# Designing a nanobody against ribosomal protein bS18

The target is the bacterial small ribosomal subunit protein bS18: MAKKQRQKRRRDKRSGAGPTKRKPCPFCRDKIDTVDYRDAEGLRRFLSDKGKIRSSRVTGCCRRHQSQLARAIKRARELALLPYVIEK

The starting nanobody, numbered sequentially rather than by an antibody scheme: QVQLQESGGGLVQAGSSLRLACAATGSISKVDAMGWYRQAPGKQRGMVAIITKKDIIDYADSVKGRFTISRDNAKNTVYLQMNSLKPEDTATYYCHAQYHYYYSGRWRTDGYWGQGTQVTVSS

A model of the two together, with the target as the first chain:
């Protein structure tokens, strides 16, 4: 009954309207050098509803701070300050 | 609901020891971690020590080697042994319990606080 149509993957070019407008990294904007794993409330906003670490496209973090963010969240999970991902 | 009751605070001289206790009651089987936070006048509340359900422990750098967190599961009580106290340790100490739960397809976090116990360390 369910017809599964295999859709061809398309590599769509990202729309380039306004390419010079770039939001600054929230940590760079606030002059934060190191992401603090103990700041669970501040880190919670970088998790999805299922507890996944949001990608850098969503967070706006620069590469350095996104890497620090990921490490900080993983440490915070070990300390039960933040949740693990829901896999359902 | 979790209720937390702190005890063991007081006024002591520098170099002395104190042992804080935090008795937990209510729906404690769901608690993922308990810990101690402190707040001095004019400062933000900061983590002192945390112990998870799996006995993973962390301390603030300023208290490492002097403070020890432990848990007595029979009494549902978490302790903070504070040795070599300094005037800088003067603060209100709060017990904290937290747990994560799943509701409406989303993770939530609840945190429960005690009323606090005063620790004052004089020179």
């Amino acid at each position: 009954m369910a017809k599964k149509q295999r859709q061809k993957r398309r590599r769509d070019k990202r729309s380039g309207a306004g390419p010079t407008k770039r939001k600054p990294c929230p940590f760079c904007r606030d002059k934060i050098d190191t992401v603090d794993y103990r700041d669970a409330e501040g880190l919670r906003r970088f998790l999805s509803d299922k507890g996944k670490i949001r990608s850098s496209r969503v967070t706006g973090c620069c590469r350095r701070h996104q890497s620090q963010l990921a490490r900080a969240i993983k440490r915070a999970r070990e300390l039960a300050l933040l949740p693990y991902v829901i896999e359902k | 609901q979790v209720q937390l009751q702190e005890s063991g605070g007081g006024l002591v001289q520098a170099g002395s020891s104190l042992r804080l206790a935090c008795a937990a009651t209510g729906s404690i089987s769901k608690v993922d971690a308990m810990g101690w936070y402190r707040q001095a006048p004019g400062k933000q509340r900061g983590m002192v020590a945390i112990i998870t359900k799996k006995d993973i422990i962390d301390y603030a750098d300023s208290v490492k080697g002097r403070f020890t967190i432990s848990r007595d599961n029979a009494k549902n009580t978490v302790y903070l042994q504070m040795n070599s106290l300094k005037p800088e340790d003067t603060a209100t100490y709060y017990c904290h319990a937290q747990y994560h739960y799943y509701y409406s397809g989303r993770w939530r976090t609840d945190g429960y606080w005690g009323q606090g116990t005063q620790v004052t360390v004089s020179s």

All structures and outcomes described here were predicted by computation, not measured.

## CDR2 and the target's Arg38

Trial 1 made the swaps I57D+D58S+T109D, and predicted affinity decreased. In the starting design, the nanobody's Asp58 had formed salt bridges with the target's Arg38 and Arg75, hydrogen-bonded to Tyr37 and rested against Tyr37 and Leu79. Thr109 in CDR3 had hydrogen-bonded to the target's Arg44, while Ile57 only grazed Arg75. The variant could not be placed reliably, so its contacts were unknown. Losing the charge at 58 was a plausible cause, though the swaps were not separated. The starting sequence remained the working design.

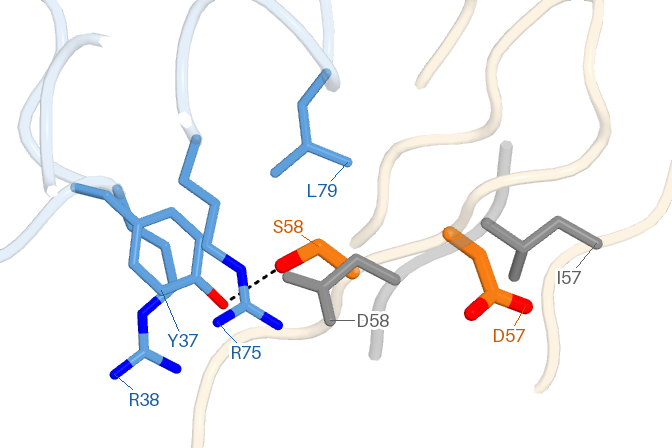
D58S and I57D beside the target's Tyr37, Arg38, Arg75 and Leu79, with old side chains in gray, new ones in orange and target residues in blue. The close-ups each come from a single predicted structure, whose polar contacts are dashed; a bond that most other predictions lack is treated as absent in the text.

Trial 2, I50G+D58E, was predicted to diminish binding sharply. The nanobody's Ile50 had lain against the target's Leu81, and glycine left no side chain to cover that leucine. Glutamate kept the charge at 58 but carried it one carbon farther out, which may have spoiled the fit with Tyr37 and the arginines. No dependable pose emerged to test either idea, and both swaps were dropped.

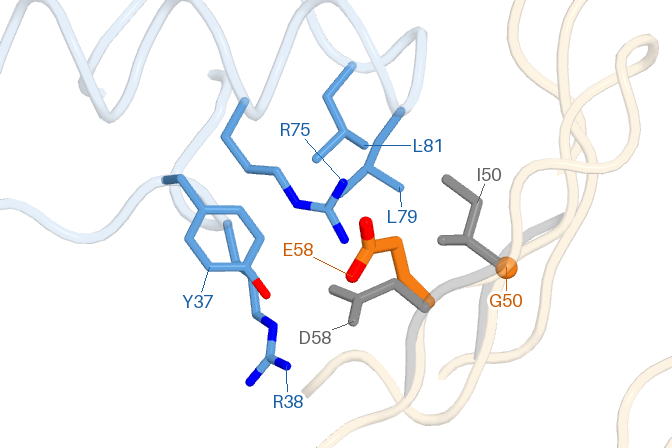
D58E and I50G laid onto the earlier design's pose, with the target's Tyr37, Arg38, Arg75, Leu79 and Leu81.

## CDR3 along the target's loops

Trial 3 tested R106N, and predicted affinity stayed about the same. The nanobody's Arg106 had leaned on the target's Asp49 without forming a salt bridge. Asparagine did likewise, and neighboring Trp107 also settled against Asp49. A positive charge at 106 therefore seemed unnecessary, despite the nearby acid. The swap was not kept.

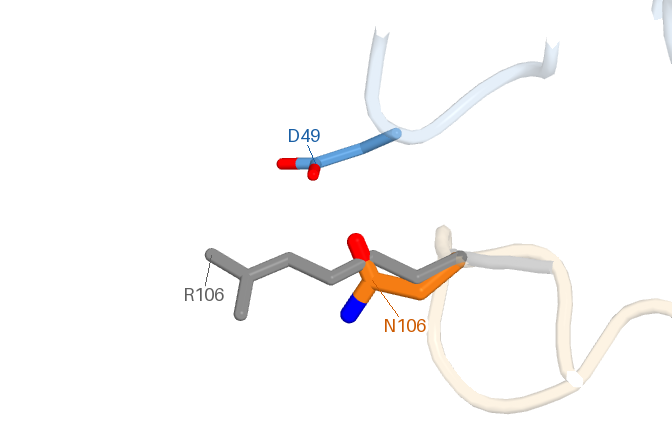
R106N next to the target's Asp49.

In trial 4, R106K+G111Q was favored by the calculation and became the working design. Lys106 touched the target's Asp49 as arginine had, and neither glycine nor glutamine at 111 held a steady contact with the target. The only new feature was the nanobody's Lys64 coming close to the target's Arg38, a pairing of like charges that would normally repel. The contacts did not explain the gain.

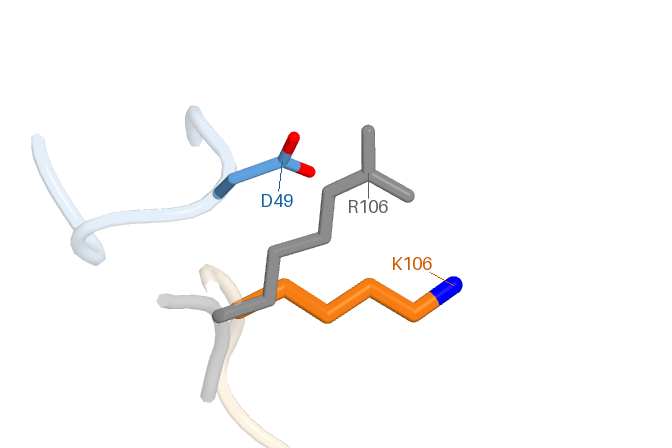
R106K next to the target's Asp49.

Trial 5 introduced H100N, which was expected to hurt binding. The nanobody's His100 had hydrogen-bonded to the backbone of the target's Ala80 while its ring lay against Leu82 and Pro83. Asparagine preserved the bond but lost the packing, and a new hydrogen bond from the nanobody's Gln98 to the Leu81 backbone evidently did not compensate. This suggested that the ring's cover of a nonpolar patch mattered in its own right. His100 stayed.

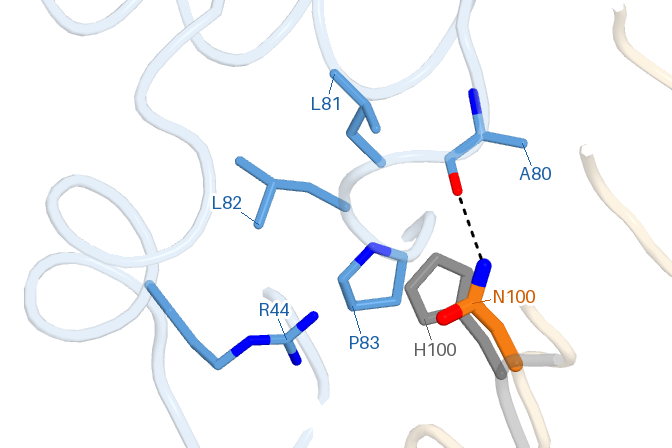
H100N with the target's Arg44, Ala80, Leu81, Leu82 and Pro83.

For trial 6, D58E+W107F, the predicted effect was strongly negative. The nanobody's Trp107 had hydrogen-bonded through its main chain to the target's Arg44 and Asp49, bonded to the backbone of Lys50 and Tyr84, and nestled against Lys50, Pro83 and Ile86. Phenylalanine offered a smaller ring with no hydrogen-bond donor. However, glutamate again disturbed position 58, and the complex was too uncertain to read, so the loss could not be assigned to either swap. Neither was retained.

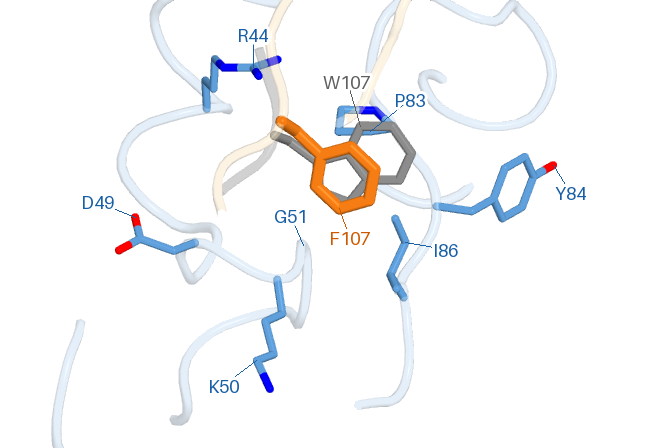
W107F among the target's Arg44, Asp49, Lys50, Gly51, Pro83, Tyr84 and Ile86.

## CDR2 and the residues facing Leu79 and Leu81

Trial 7 combined I56W+Y59K+R108Y and was heavily disfavored by the calculation. The nanobody's Ile56 had only brushed the target's Arg75, Glu78 and Leu79, and Arg108 had made slight contact with Arg44. Tyr59 had hydrogen-bonded to the target's Arg38 through its main chain. Lysine could in principle keep that bond, but it added positive charge near an arginine, while tryptophan at 56 may have crowded the target's helix. Without a trustworthy pose these remained guesses, and the working design was unchanged.

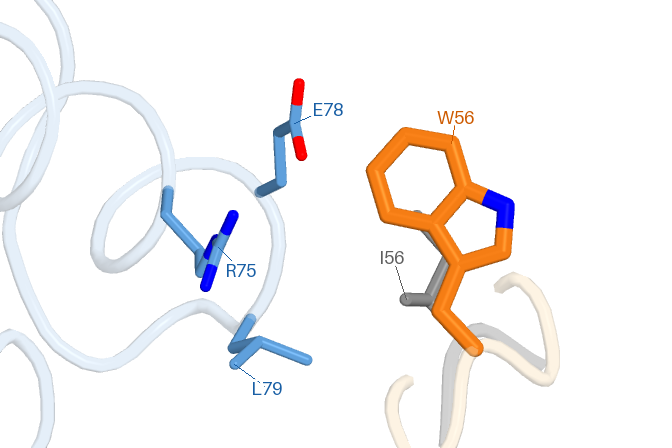
I56W facing the target's Arg75, Glu78 and Leu79.

With D58N alone in trial 8, predicted affinity fell steeply. In the working design, Asp58 had paired with the target's Arg38, hydrogen-bonded to Tyr37 and sat against Tyr37 and Leu79. Asparagine is almost the same size but neutral, and with it the nanobody had no clear placement. This single swap pointed to the charge as important. Both variants carrying glutamate had also fared badly, hinting that length mattered too, although each had another swap. Asp58 was kept.

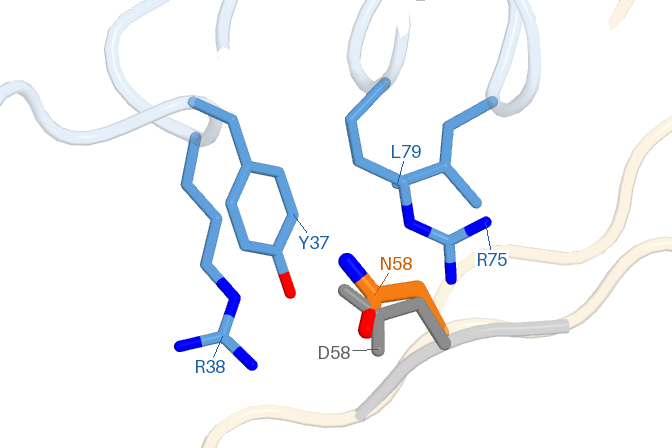
D58N laid onto the earlier design's pose, with the target's Tyr37, Arg38, Arg75 and Leu79.

Trial 9, D32K+I50W+Q98R, was predicted to boost binding and became the working design. Where the nanobody's Ile50 had reached only the target's Leu81, tryptophan covered both Leu79 and Leu81 and hydrogen-bonded to the Leu79 backbone. Gln98 had bonded to the backbone of the target's Ala80. Arginine instead formed a salt bridge with Glu41, bonded to the Leu81 backbone and lay along that leucine. Both new residues combined a broad nonpolar surface with a hydrogen-bond donor, a reasonable match for exposed leucines and backbone carbonyls. Position 32, in CDR1, only skimmed Ala80 before and after.

Elsewhere in the nanobody, framework residue Met47 gained contact with the target's Leu81, His100 bonded to the Leu81 backbone, and Gln111 bonded to Glu41. The nanobody's Asp61 lost a salt bridge to Arg38. The contacts pointed toward positions 50 and 98, but neither swap was tested alone.

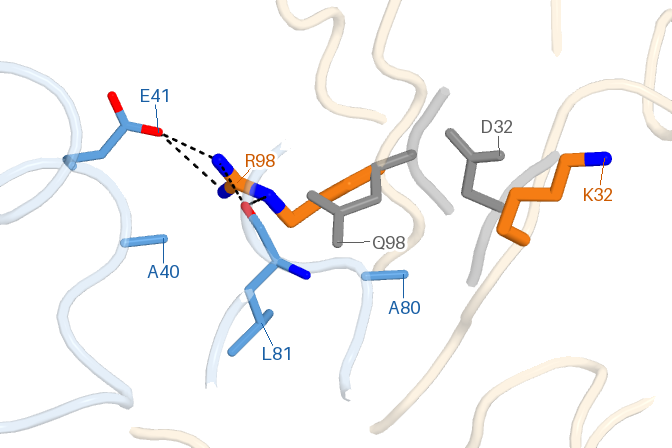
Q98R and D32K with the target's Ala40, Glu41, Ala80 and Leu81.

## The edges of the interface

Trial 10 tried the reversal K106R, and the calculation showed no clear preference. Either side chain rested against the target's Asp49. Together with trial 3, this marked 106 as a tolerant position and suggested that the gain in trial 4 owed more to Gln111, although the surrounding design had since changed. Lys106 remained.

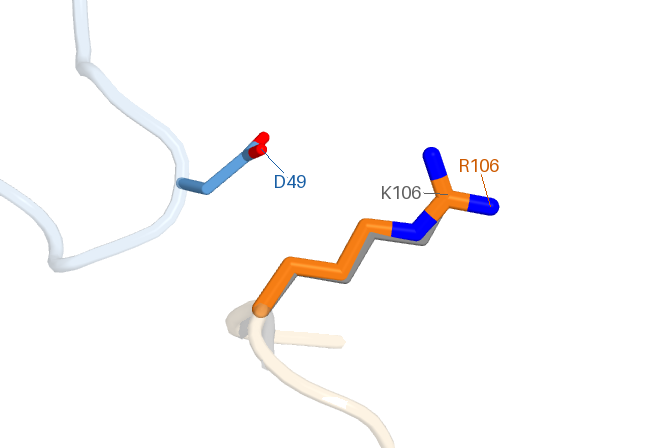
K106R next to the target's Asp49.

In trial 11, I56N+K106R+Q111H was expected to hurt binding. Asn56 turned a glancing contact into a hydrogen bond with the backbone of the target's Glu78, His111 kept the bond to Glu41, and Arg106 still touched Asp49. However, the nanobody's Met47 lost its contact with Leu81, and Arg98 lost its bond to the Leu81 backbone. A new bond at the rim apparently did not repay a looser hold on that leucine. Since K106R alone had been neutral, the cause probably lay at 56 or 111. All three swaps were discarded.

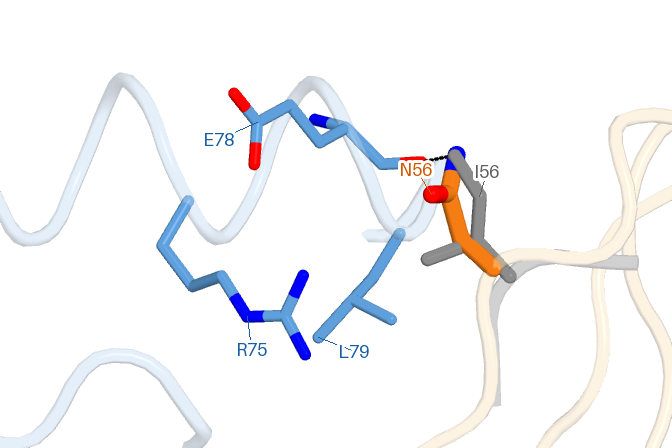
I56N facing the target's Arg75, Glu78 and Leu79.

## Around Glu41 and the target's leucines

The swaps I57Y+R98E+Y102H in trial 12 produced a large decrease in predicted affinity. Glutamate at 98 replaced the partner of the target's Glu41 with a like charge and removed the side chain that had bonded to Leu81. The nanobody's Tyr102 had lain against the target's Lys50 and Ile86, where histidine would offer less surface, and Ile57 had hardly reached Arg75. The charge reversal was the likeliest explanation, but the variant had no reliable pose and no swap was isolated. The working design stood.

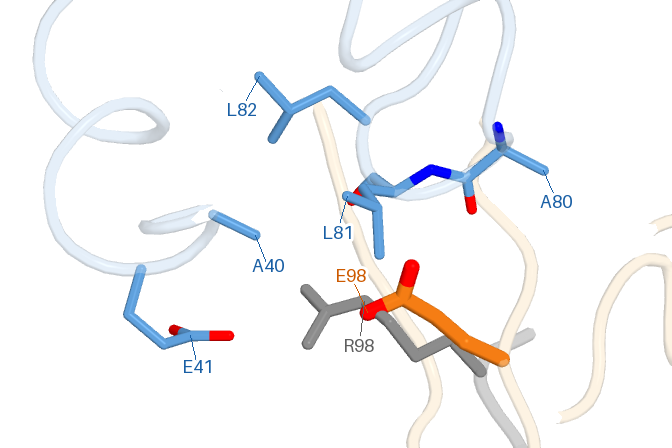
R98E laid onto the earlier design's pose, with the target's Ala40, Glu41, Ala80, Leu81 and Leu82.

Trial 13 changed CDR2 with T52F+I56Q+Y59L, and the predicted effect was severely negative. The nanobody's Thr52 had already sat against the target's Leu79, so a phenyl ring may not have fitted. Position 56 had been peripheral, while leucine at 59 might have shifted the main chain that bonded to Arg38. The placement was too doubtful to distinguish these possibilities, and nothing was carried forward.

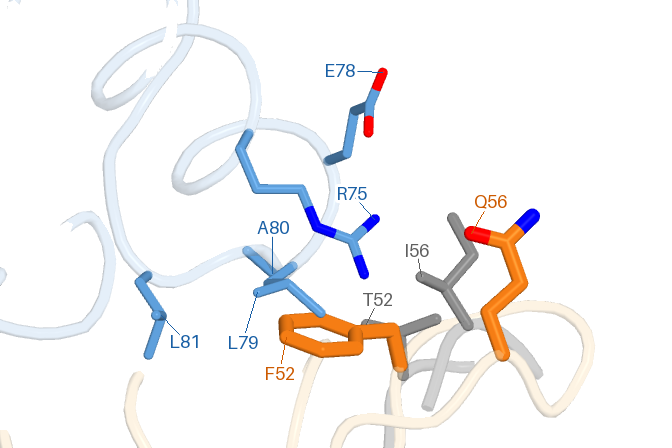
T52F and I56Q laid onto the earlier design's pose, with the target's Arg75, Glu78, Leu79, Ala80 and Leu81.

Trial 14 made the single swap I57P, which was disfavored by the calculation. Isoleucine and proline both just grazed the target's Arg75, so the contacts offered no explanation. Proline lacks a backbone NH and restricts the chain, and it may have strained the strand carrying the nanobody's Asp58. Ile57 stayed.

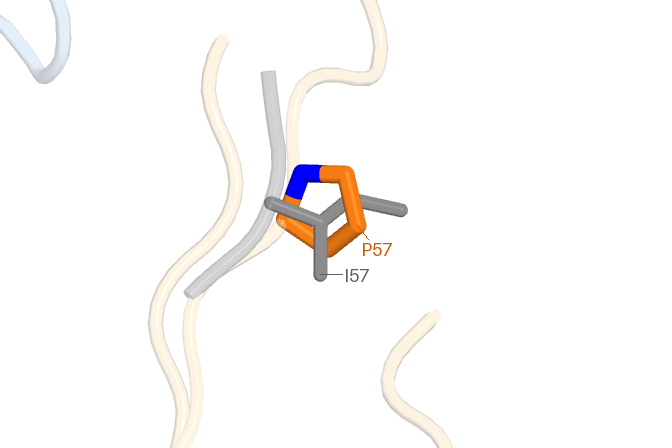
I57P, with no target residue close enough to be drawn.

In trial 15, W50V+T52Y+R98F was predicted to diminish binding greatly. Valine at 50 could neither match tryptophan's cover of the target's Leu79 and Leu81 nor donate its hydrogen bond. Phenylalanine at 98 could not pair with Glu41, and tyrosine again put a large ring at 52. No credible pose was found. Nonpolar and aromatic side chains alone seemed insufficient for this patch, though the individual effects were unresolved. The swaps were set aside.

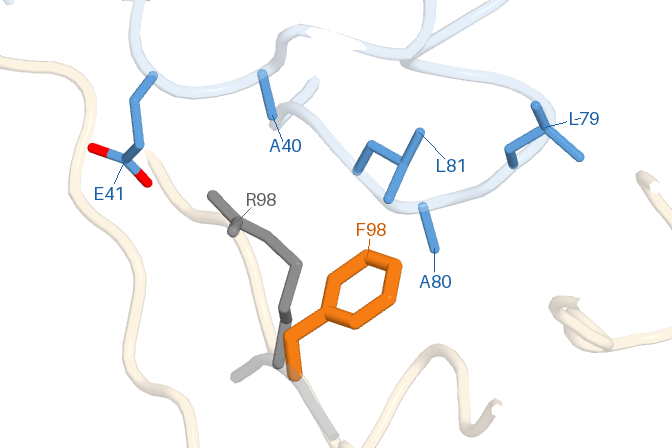
R98F laid onto the earlier design's pose, with the target's Ala40, Glu41, Leu79, Ala80 and Leu81.

Trial 16 restored the original CDR1 residue with K32D. Predicted affinity increased, and the swap was adopted. Aspartate, like lysine, only skimmed the target's Ala80. The nanobody's Trp107 gained packing against Tyr84, while His100 lost its bond to the Leu81 backbone. These shifts did not clearly explain the gain, though an acid may better suit such a basic target. The result also implied that trial 9 had improved despite D32K.

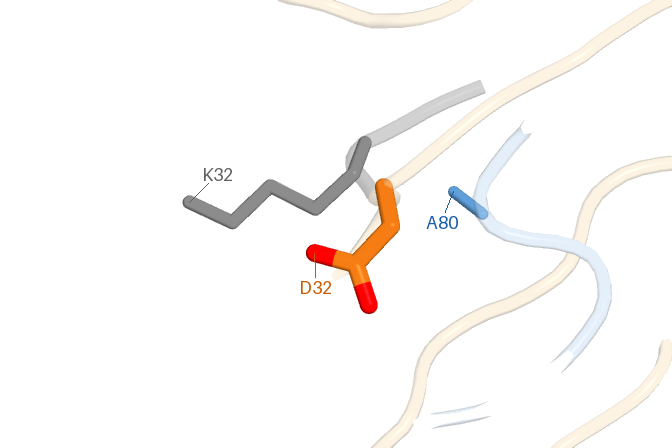
K32D near the target's Ala80.

## What bS18 wants from a binder

The best design overall carried I50W+Q98R+R106K+G111Q. Its predicted binding was far better than that of the start, and its interface was modelled with confidence.

The final sequence: QVQLQESGGGLVQAGSSLRLACAATGSISKVDAMGWYRQAPGKQRGMVAWITKKDIIDYADSVKGRFTISRDNAKNTVYLQMNSLKPEDTATYYCHARYHYYYSGKWRTDQYWGQGTQVTVSS

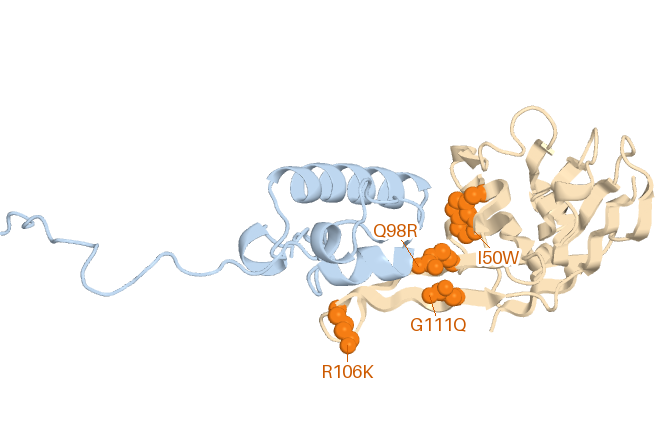
The whole final complex, with the target in pale blue, the nanobody in pale orange and the side chains that differ from the start as orange spheres.

The predictions favored a short acidic side chain at nanobody position 58, facing the target's Tyr37 and Arg38, and a histidine ring at 100 over Leu82 and Pro83. Single swaps supported both choices. They also favored, as a pair, tryptophan at 50 and arginine at 98, which covered the target's Leu79 and Leu81, bonded to their backbone and supplied a positive partner for Glu41.

Trp107 anchored CDR3 between the target's Asp49–Lys50 and Pro83–Ile86 stretches, although it was never changed alone. The nanobody's Met47, Thr52 and Tyr102 added packing, while Tyr59, Thr109 and Gln111 supplied hydrogen bonds. Position 106 accepted arginine, lysine or asparagine.

The calculations argued against neutralizing Asp58, replacing the ring at 100 with a small amide, and placing proline at 57 or lysine at 32. On the weaker evidence of combined swaps, they also disfavored glutamate at 58, small residues at 50, large rings at 52, and acidic or aromatic residues at 98.